User: The target is a type II toxin-antitoxin system RelE/ParE family toxin from bacteria.

Target sequence: MRPRHKYEVKIMPHATRSLKKLNRDRELLERIDREIQSLVENPRPQGCKKLRSSKHDNLYRLRVGDWRILYAIEDDKLIVLILEVVRRDSAYIDI

Starting nanobody, numbered sequentially along the chain: DVQLQASGGGSVQAGGSLRLSCVASQNISNSWNVGWYRQVPGSQRERVALIFGGALFYAGSVEGRFTISRDNAKNSIYLQMNNLKPEDSAVYYCRARLGRLYWGQGTQVTVSS

Structure prediction before any mutation:
Amino acid sequence: MRPRHKYEVKIMPHATRSLKKLNRDRELLERIDREIQSLVENPRPQGCKKLRSSKHDNLYRLRVGDWRILYAIEDDKLIVLILEVVRRDSAYIDI
Amino acid sequence: DVQLQASGGGSVQAGGSLRLSCVASQNISNSWNVGWYRQVPGSQRERVALIFGGALFYAGSVEGRFTISRDNAKNSIYLQMNNLKPEDSAVYYCRARLGRLYWGQGTQVTVSS
Repeated sequence: MRPRHKYEVKIMPHATRSLKKLNRDRELLERIDREIQSLVENPRPQGCKKLRSSKHDNLYRLRVGDWRILYAIEDDKLIVLILEVVRRDSAYIDI
Repeated sequence: DVQLQASGGGSVQAGGSLRLSCVASQNISNSWNVGWYRQVPGSQRERVALIFGGALFYAGSVEGRFTISRDNAKNSIYLQMNNLKPEDSAVYYCRARLGRLYWGQGTQVTVSS
């Protein structure tokens, strides 16, 4: 049974700047909105991947076409923090 | 189910202002993405303004002139429209999403030159 808790989604400043650069691409922004909003009901949807990090154990990514959404889950607070929106071919993601 | 009631449309001369209001039938917390869209006959509904995870997004054609806001205590979403132009004439719809997408009924805005 999937968790019945609803998470609050917060978009952090770096991700906000990335999303604003995409504002002119209506179709892409709407698709990203839909995928991020699905995290409200299920912060670990099919297709997400937990990122391996020696410093953080709560980092995840979700793919949306050629883009990745990097986020953190704080289960104890029921919060999802959207950290970055980058293209899949980005060489460095240092969050 | 969530119902959204939009109001505040009307006729105004170019350069004028209007404020649209949208009241939700239940609490709309910060987890809800809320926004305003508009549509002219024969065109697709277009995004005007969106509050998304606390960040504000505007269509380029309205940036600097329109301000979206919300008052969660009143379950309300607002659009302050300043310096209106004839091309802003449309039916305006409020939208709210928490997983599922809900639309309000439209309210007509008519800007005459």

Reply: All the structures and binding effects here come from computational prediction, not from laboratory measurement.

User: Can I order S31Q with F57Q without worrying about losing binding?

Reply: No, predicted binding drops sharply. In the starting design, our baseline, the backbone of CDR1 Ser31 hydrogen-bonds to target Gln37, and CDR2 Phe57 rests against target Leu19 and Lys20. The mutant cannot be placed reliably. Polar glutamine may suit that hydrophobic contact poorly, but either mutation could be responsible.

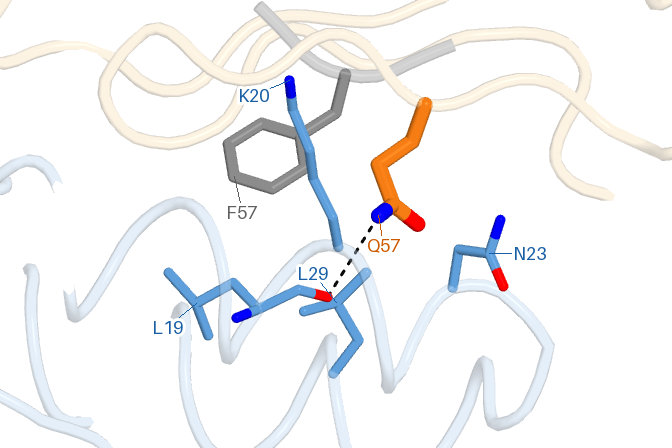
F57Q near target Leu19, Lys20 and Asn23, with the old side chain gray, the new one orange and target residues blue. Each close-up shows one of several predicted models, with close polar atoms joined by dashes; the text goes by what most predictions agree on, which may be fewer bonds.

User: Is predicted binding worse or better with F52N and Y58Q, both in CDR2?

Reply: Much worse. Binder Phe52 lies against target Ile11, Asp33 and Ile36, and the backbone of binder Tyr58 hydrogen-bonds to target Asn23. No convincing complex emerges for the mutant. Small, polar asparagine probably cannot replace a ring against the isoleucines, though Y58Q may contribute too.

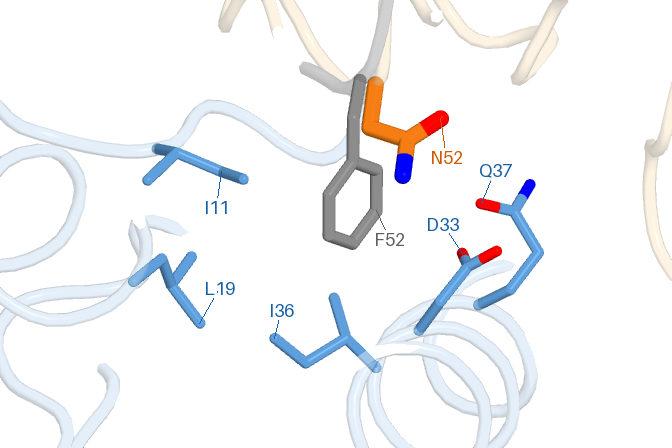
F52N laid onto the baseline pose, near target Ile11, Asp33 and Ile36.

User: Is binding expected to be better after L50Q and L56D, or not?

Reply: Better, yes, and this becomes the baseline. These CDR2 positions only graze the target, 50 at Asp33 and 56 at Lys20, both before and after. Binder Asn33 even loses its hydrogen bond to target Gln37. Polar groups may suit these charged surroundings better than leucines, but the contacts don't explain the gain.

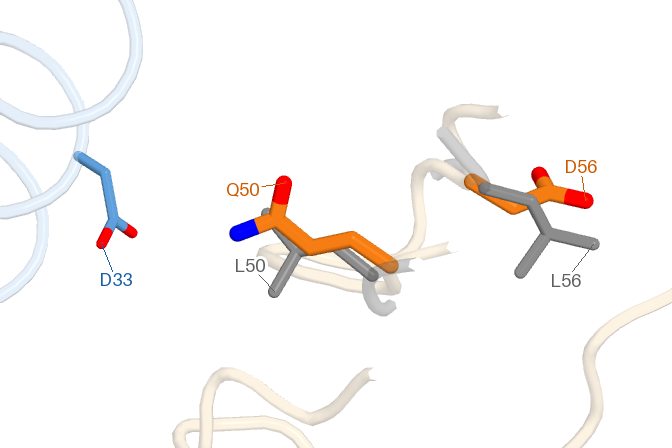
L50Q and L56D, with target Asp33.

User: Suppose F57L were present. Would the nanobody be predicted to bind more poorly?

Reply: No, far better, so Leu57 joins the baseline. Where the ring met target Leu19 and Lys20, leucine meets Lys20 and Asn23. Binder Ala55 leaves target Thr16, but binder Phe52 now reaches target Leu29, binder Arg97 leans on target Asp33, and binder Ser31 hydrogen-bonds to the target's Val9 backbone. A smaller side chain that stays hydrophobic may let the whole interface settle.

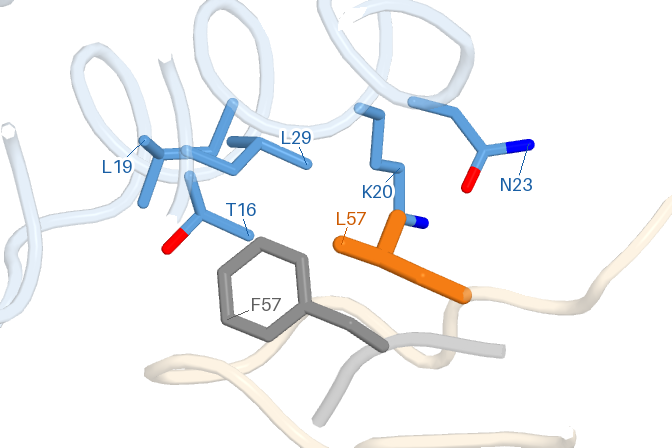
F57L among target Leu19, Lys20, Asn23 and Leu29.

User: Tighter or looser predicted binding after Q50L and L57I?

Reply: Much looser. Binder Gln50 only brushes target Leu29, while binder Leu57 fits against target Lys20 and Asn23. The mutant's placement is uncertain. Isoleucine branches nearer the backbone and may fit less well, but reverting position 50 could also matter.

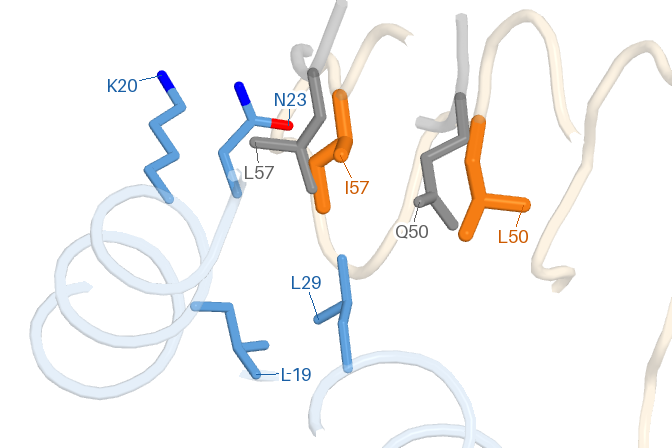
L57I and Q50L, with target Leu19, Lys20, Asn23 and Leu29.

User: Can I order G53S with R97Y without risking binding?

Reply: No, binding likely falls a long way. In CDR3, Arg97 forms salt bridges with target Glu30 and Asp33 and lies along Gln37, despite the like charge of target Arg34 nearby. CDR2 Gly53 skims target Ile11. The mutant has no dependable binding position. Tyrosine cannot supply the positive charge, a plausible cause, though the serine isn't tested alone.

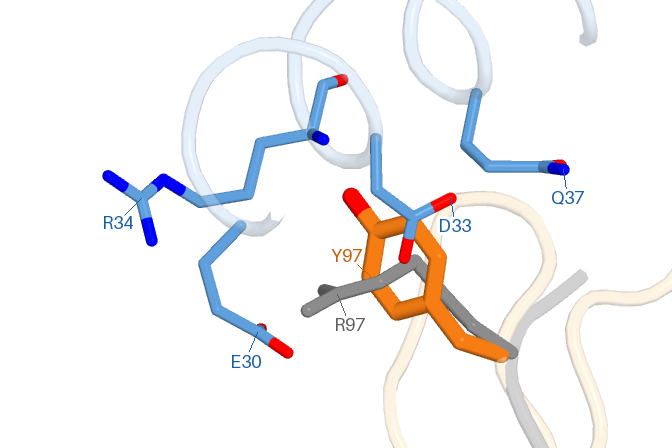
R97Y laid onto the baseline pose, near target Glu30, Asp33, Arg34 and Gln37.

User: Is modelled binding worse or better with G53D and G54S?

Reply: Far worse. Binder Asp53 does turn a glancing contact with target Ile11 into packing and a hydrogen bond to its backbone. Binder position 54 stays peripheral, moving from target Thr16 and Lys20 to Ile11 and Thr16. But binder Phe52 loses target Leu29 and Ile32, and framework Arg47 stops resting on target Arg26. The glycines may give CDR2 the shape that seats Phe52.

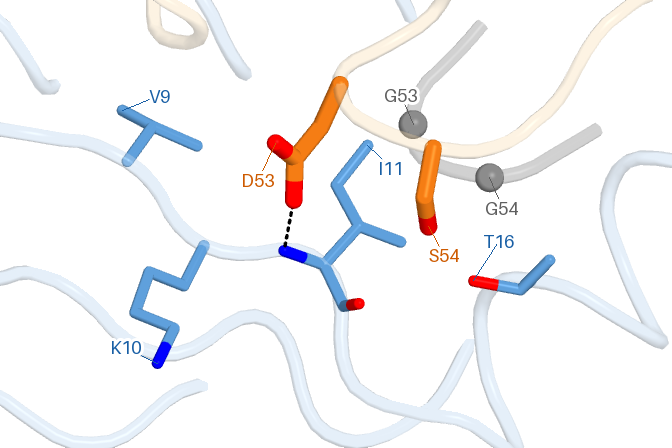
G53D and G54S beside target Val9, Lys10, Ile11 and Thr16.

User: Is predicted binding better after L98I and R100Q in CDR3, or not?

Reply: Much better, and both enter the baseline. Binder Leu98 just grazes target Gln37, and Ile98 has no lasting contact, nor does either residue at 100. Elsewhere, CDR1 Trp32 gains target Val9 and Ile11, and binder Asn30 gains target Glu8. Hydrogen bonds are lost from binder Ser31 to target Val9 and Gln37, and from binder Tyr37 to target Glu30. The benefit looks indirect, perhaps from better seating of Trp32, and neither mutation can be singled out.

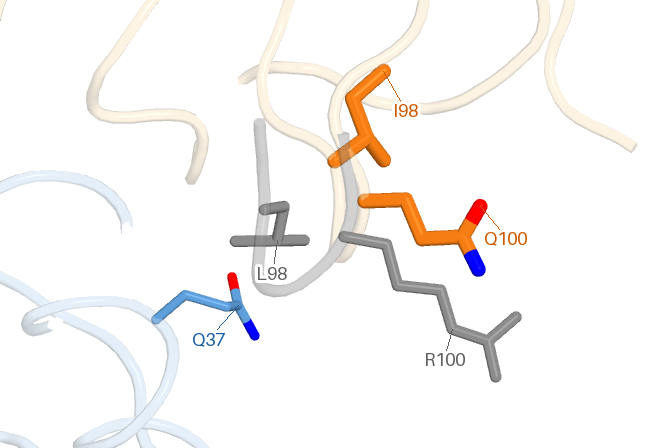
L98I and R100Q, with target Gln37.

User: Suppose R95S were present. Would this be a poorer binder in the predictions?

Reply: Yes, a far poorer one. CDR3 Arg95 makes a salt bridge with target Glu30, and with serine no clear binding arrangement is found. This mutation stands alone, so the arginine matters, presumably for its reach and positive charge.

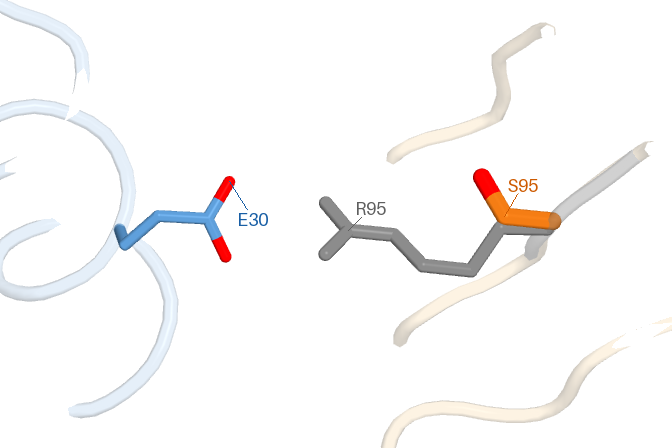
R95S laid onto the baseline pose, near target Glu30.

User: Tighter or looser after N30D and A55D, going by the predictions?

Reply: Looser, by a lot. Binder Asn30 sits against target Glu8, and binder Ala55 against target Lys20. The mutant doesn't dock convincingly. Asp30 might repel the glutamate, and Asp55 might fit badly despite the nearby lysine, but their effects can't be separated.

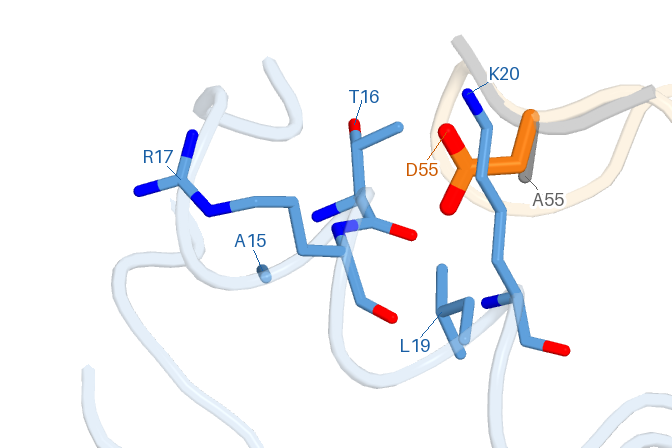
A55D laid onto the baseline pose, near target Thr16, Arg17 and Lys20.

User: Can I order F52M with G53Y and expect to keep binding?

Reply: No, predicted binding declines. Binder Phe52 covers target Ile11, Leu19, Leu29, Ile32, Asp33 and Ile36, while methionine keeps only Leu29. Binder Tyr53 takes over much of that surface, with hydrogen bonds to target Thr16, Asp33 and Gln37. Binder Asn33 and Gln50 gain hydrogen bonds to target Glu30, but binder Trp32 loses target Ile36 and its bond to Asp33. The new ring may partly compensate for the missing one.

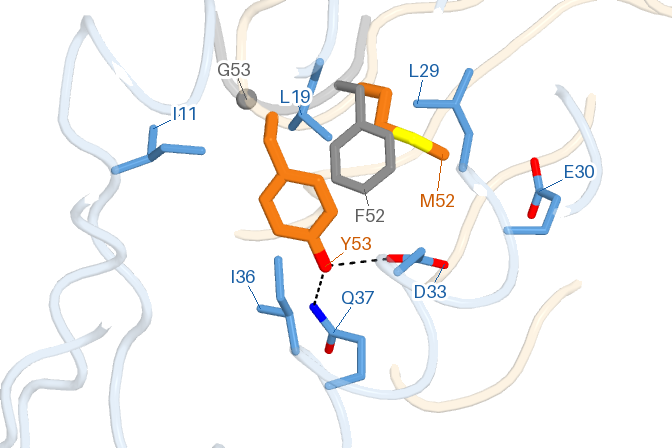
F52M and G53Y among target Ile11, Leu19, Leu29, Asp33 and Ile36.

User: Is computed binding worse or better with A55F and L57Q?

Reply: Much worse. Binder Phe55 adds target Thr16 to alanine's contact with Lys20. Binder Gln57 keeps target Asn23 and hydrogen-bonds to the Leu19 backbone, but leaves Lys20. Binder Arg47 loses its hydrogen bonds to target Asn23, and binder Phe52 loses target Ile32. New bonds elsewhere, such as binder Arg97 to target Gln37, apparently don't make up for this.

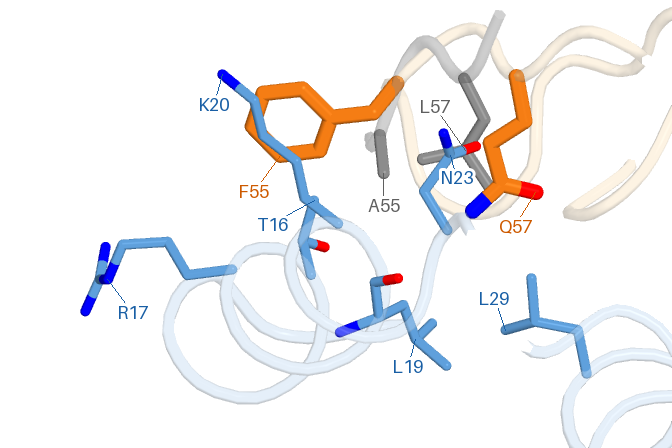
L57Q and A55F near target Thr16, Leu19, Lys20 and Asn23.

User: Is binding predicted to be better after F52I alone, or not?

Reply: Not. It's far worse. Binder Phe52 spans the target's hydrophobic patch from Ile11 and Leu19 to Leu29, Ile32 and Ile36, and with isoleucine the complex becomes uncertain. Hydrophobicity alone seems insufficient here, and the broad, flat ring probably matters.

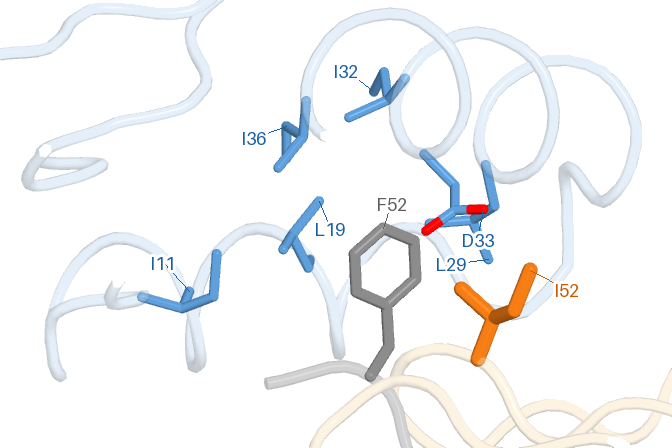
F52I among target Ile11, Leu19, Leu29, Ile32 and Ile36.

User: Suppose W32M and F52I were both present. Would predicted binding be poorer?

Reply: Yes, much poorer, and the nanobody shifts on the target. Binder Trp32 covers target Val9, Ile11, Ile36, Gln37 and Val40 and hydrogen-bonds to Asp33. Methionine instead touches Ile11, Leu19 and Asp33, while binder Ile52 meets only target Leu29 and Glu30. Binder Asn30 gains hydrogen bonds to target Glu8 and Val9, but binder Arg47 releases target Asn23. F52I is already damaging alone, so the share of W32M is unclear.

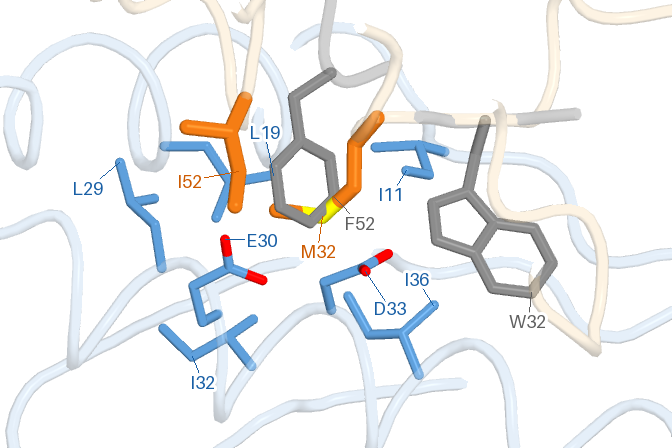
W32M and F52I near target Ile11, Leu19, Leu29, Glu30 and Asp33.

User: Should I expect tighter or looser binding after F52M and L57H?

Reply: Far looser, with no trustworthy placement predicted. The binder gives up the Phe52 ring on the hydrophobic patch and puts a more polar ring where Leu57 meets target Lys20 and Asn23. Either could hurt, and this time there is no Tyr53 to fill in.

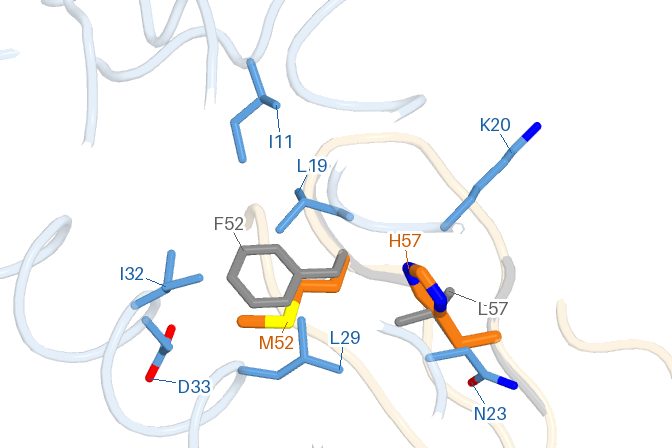
F52M and L57H laid onto the baseline pose, near target Ile11, Lys20, Asn23 and Leu29.

User: Can I order W32F with A55V without worrying about binding?

Reply: No, a large drop is predicted. Binder Phe32 keeps most of tryptophan's neighbors, but misses target Val40 and lacks the ring NH to hydrogen-bond with target Asp33. Binder Val55 touches target Thr16 as well as Lys20. The lost bond or added bulk at 55 could each explain the result.

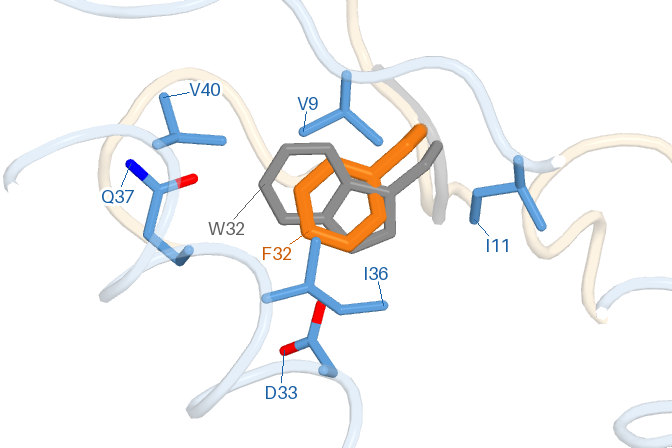
W32F among target Val9, Ile11, Asp33, Ile36, Gln37 and Val40.

User: Is predicted binding worse or better with N30Y and R95N?

Reply: Much worse. Binder Asn30 touches target Glu8 and binder Arg95 pairs with target Glu30, while neither replacement keeps a consistent contact. Given R95S, losing the salt bridge may be enough, though the tyrosine could add to the harm.

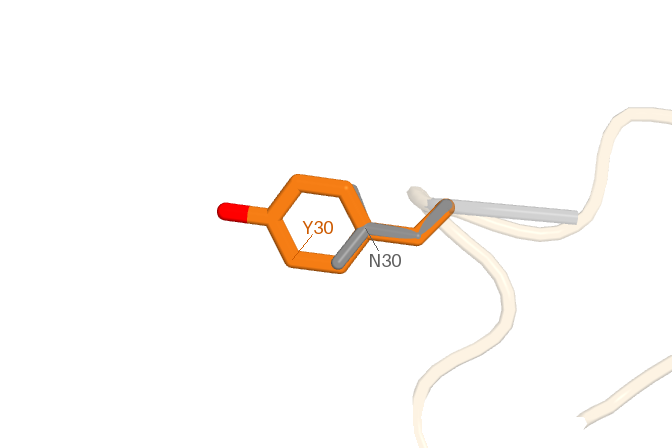
N30Y, with the baseline binder laid onto the new pose and no target residue close enough to draw.

User: Which design comes out best overall?

Reply: The one carrying L50Q, L56D, F57L, L98I and R100Q. It is predicted to bind far better than the start, with a confidently modelled interface.

Its sequence: DVQLQASGGGSVQAGGSLRLSCVASQNISNSWNVGWYRQVPGSQRERVAQIFGGADLYAGSVEGRFTISRDNAKNSIYLQMNNLKPEDSAVYYCRARIGQLYWGQGTQVTVSS

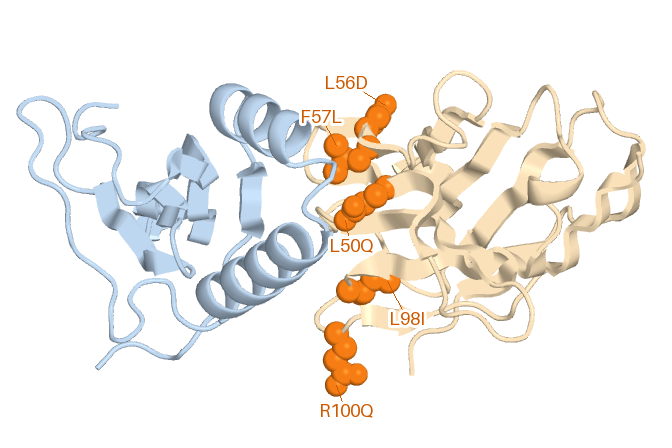
The final complex, with the target pale blue, the binder pale orange and the changed side chains as orange spheres.

User: What does this target want from a binder?

Reply: The predictions favor large aromatics on its hydrophobic surface: binder Phe52 over target Ile11, Leu19, Leu29, Ile32 and Ile36, and binder Trp32 over target Val9, Ile11 and Val40, hydrogen-bonded to Asp33. They also favor long, positive side chains facing its acidic helix, with binder Arg95 at target Glu30 and binder Arg97 at target Asp33.

At the edge, leucine is preferred at binder position 57, against target Lys20 and Asn23, and the best design keeps hydrogen bonds to Asn23 from binder Arg47 and the Tyr58 backbone. Polar residues suit binder positions 50 and 56, and Ile98 with Gln100 appears to help indirectly.

Avoid replacing Phe52 or Arg95, where single mutations are enough to cause large predicted losses. Changes to binder Asn30, Trp32, Gly53, Gly54, Ala55 and Arg97 also fare poorly, though only in pairs, so that evidence is weaker. Above all, the predictions disfavor new local contacts that come at the cost of unseating the aromatic core.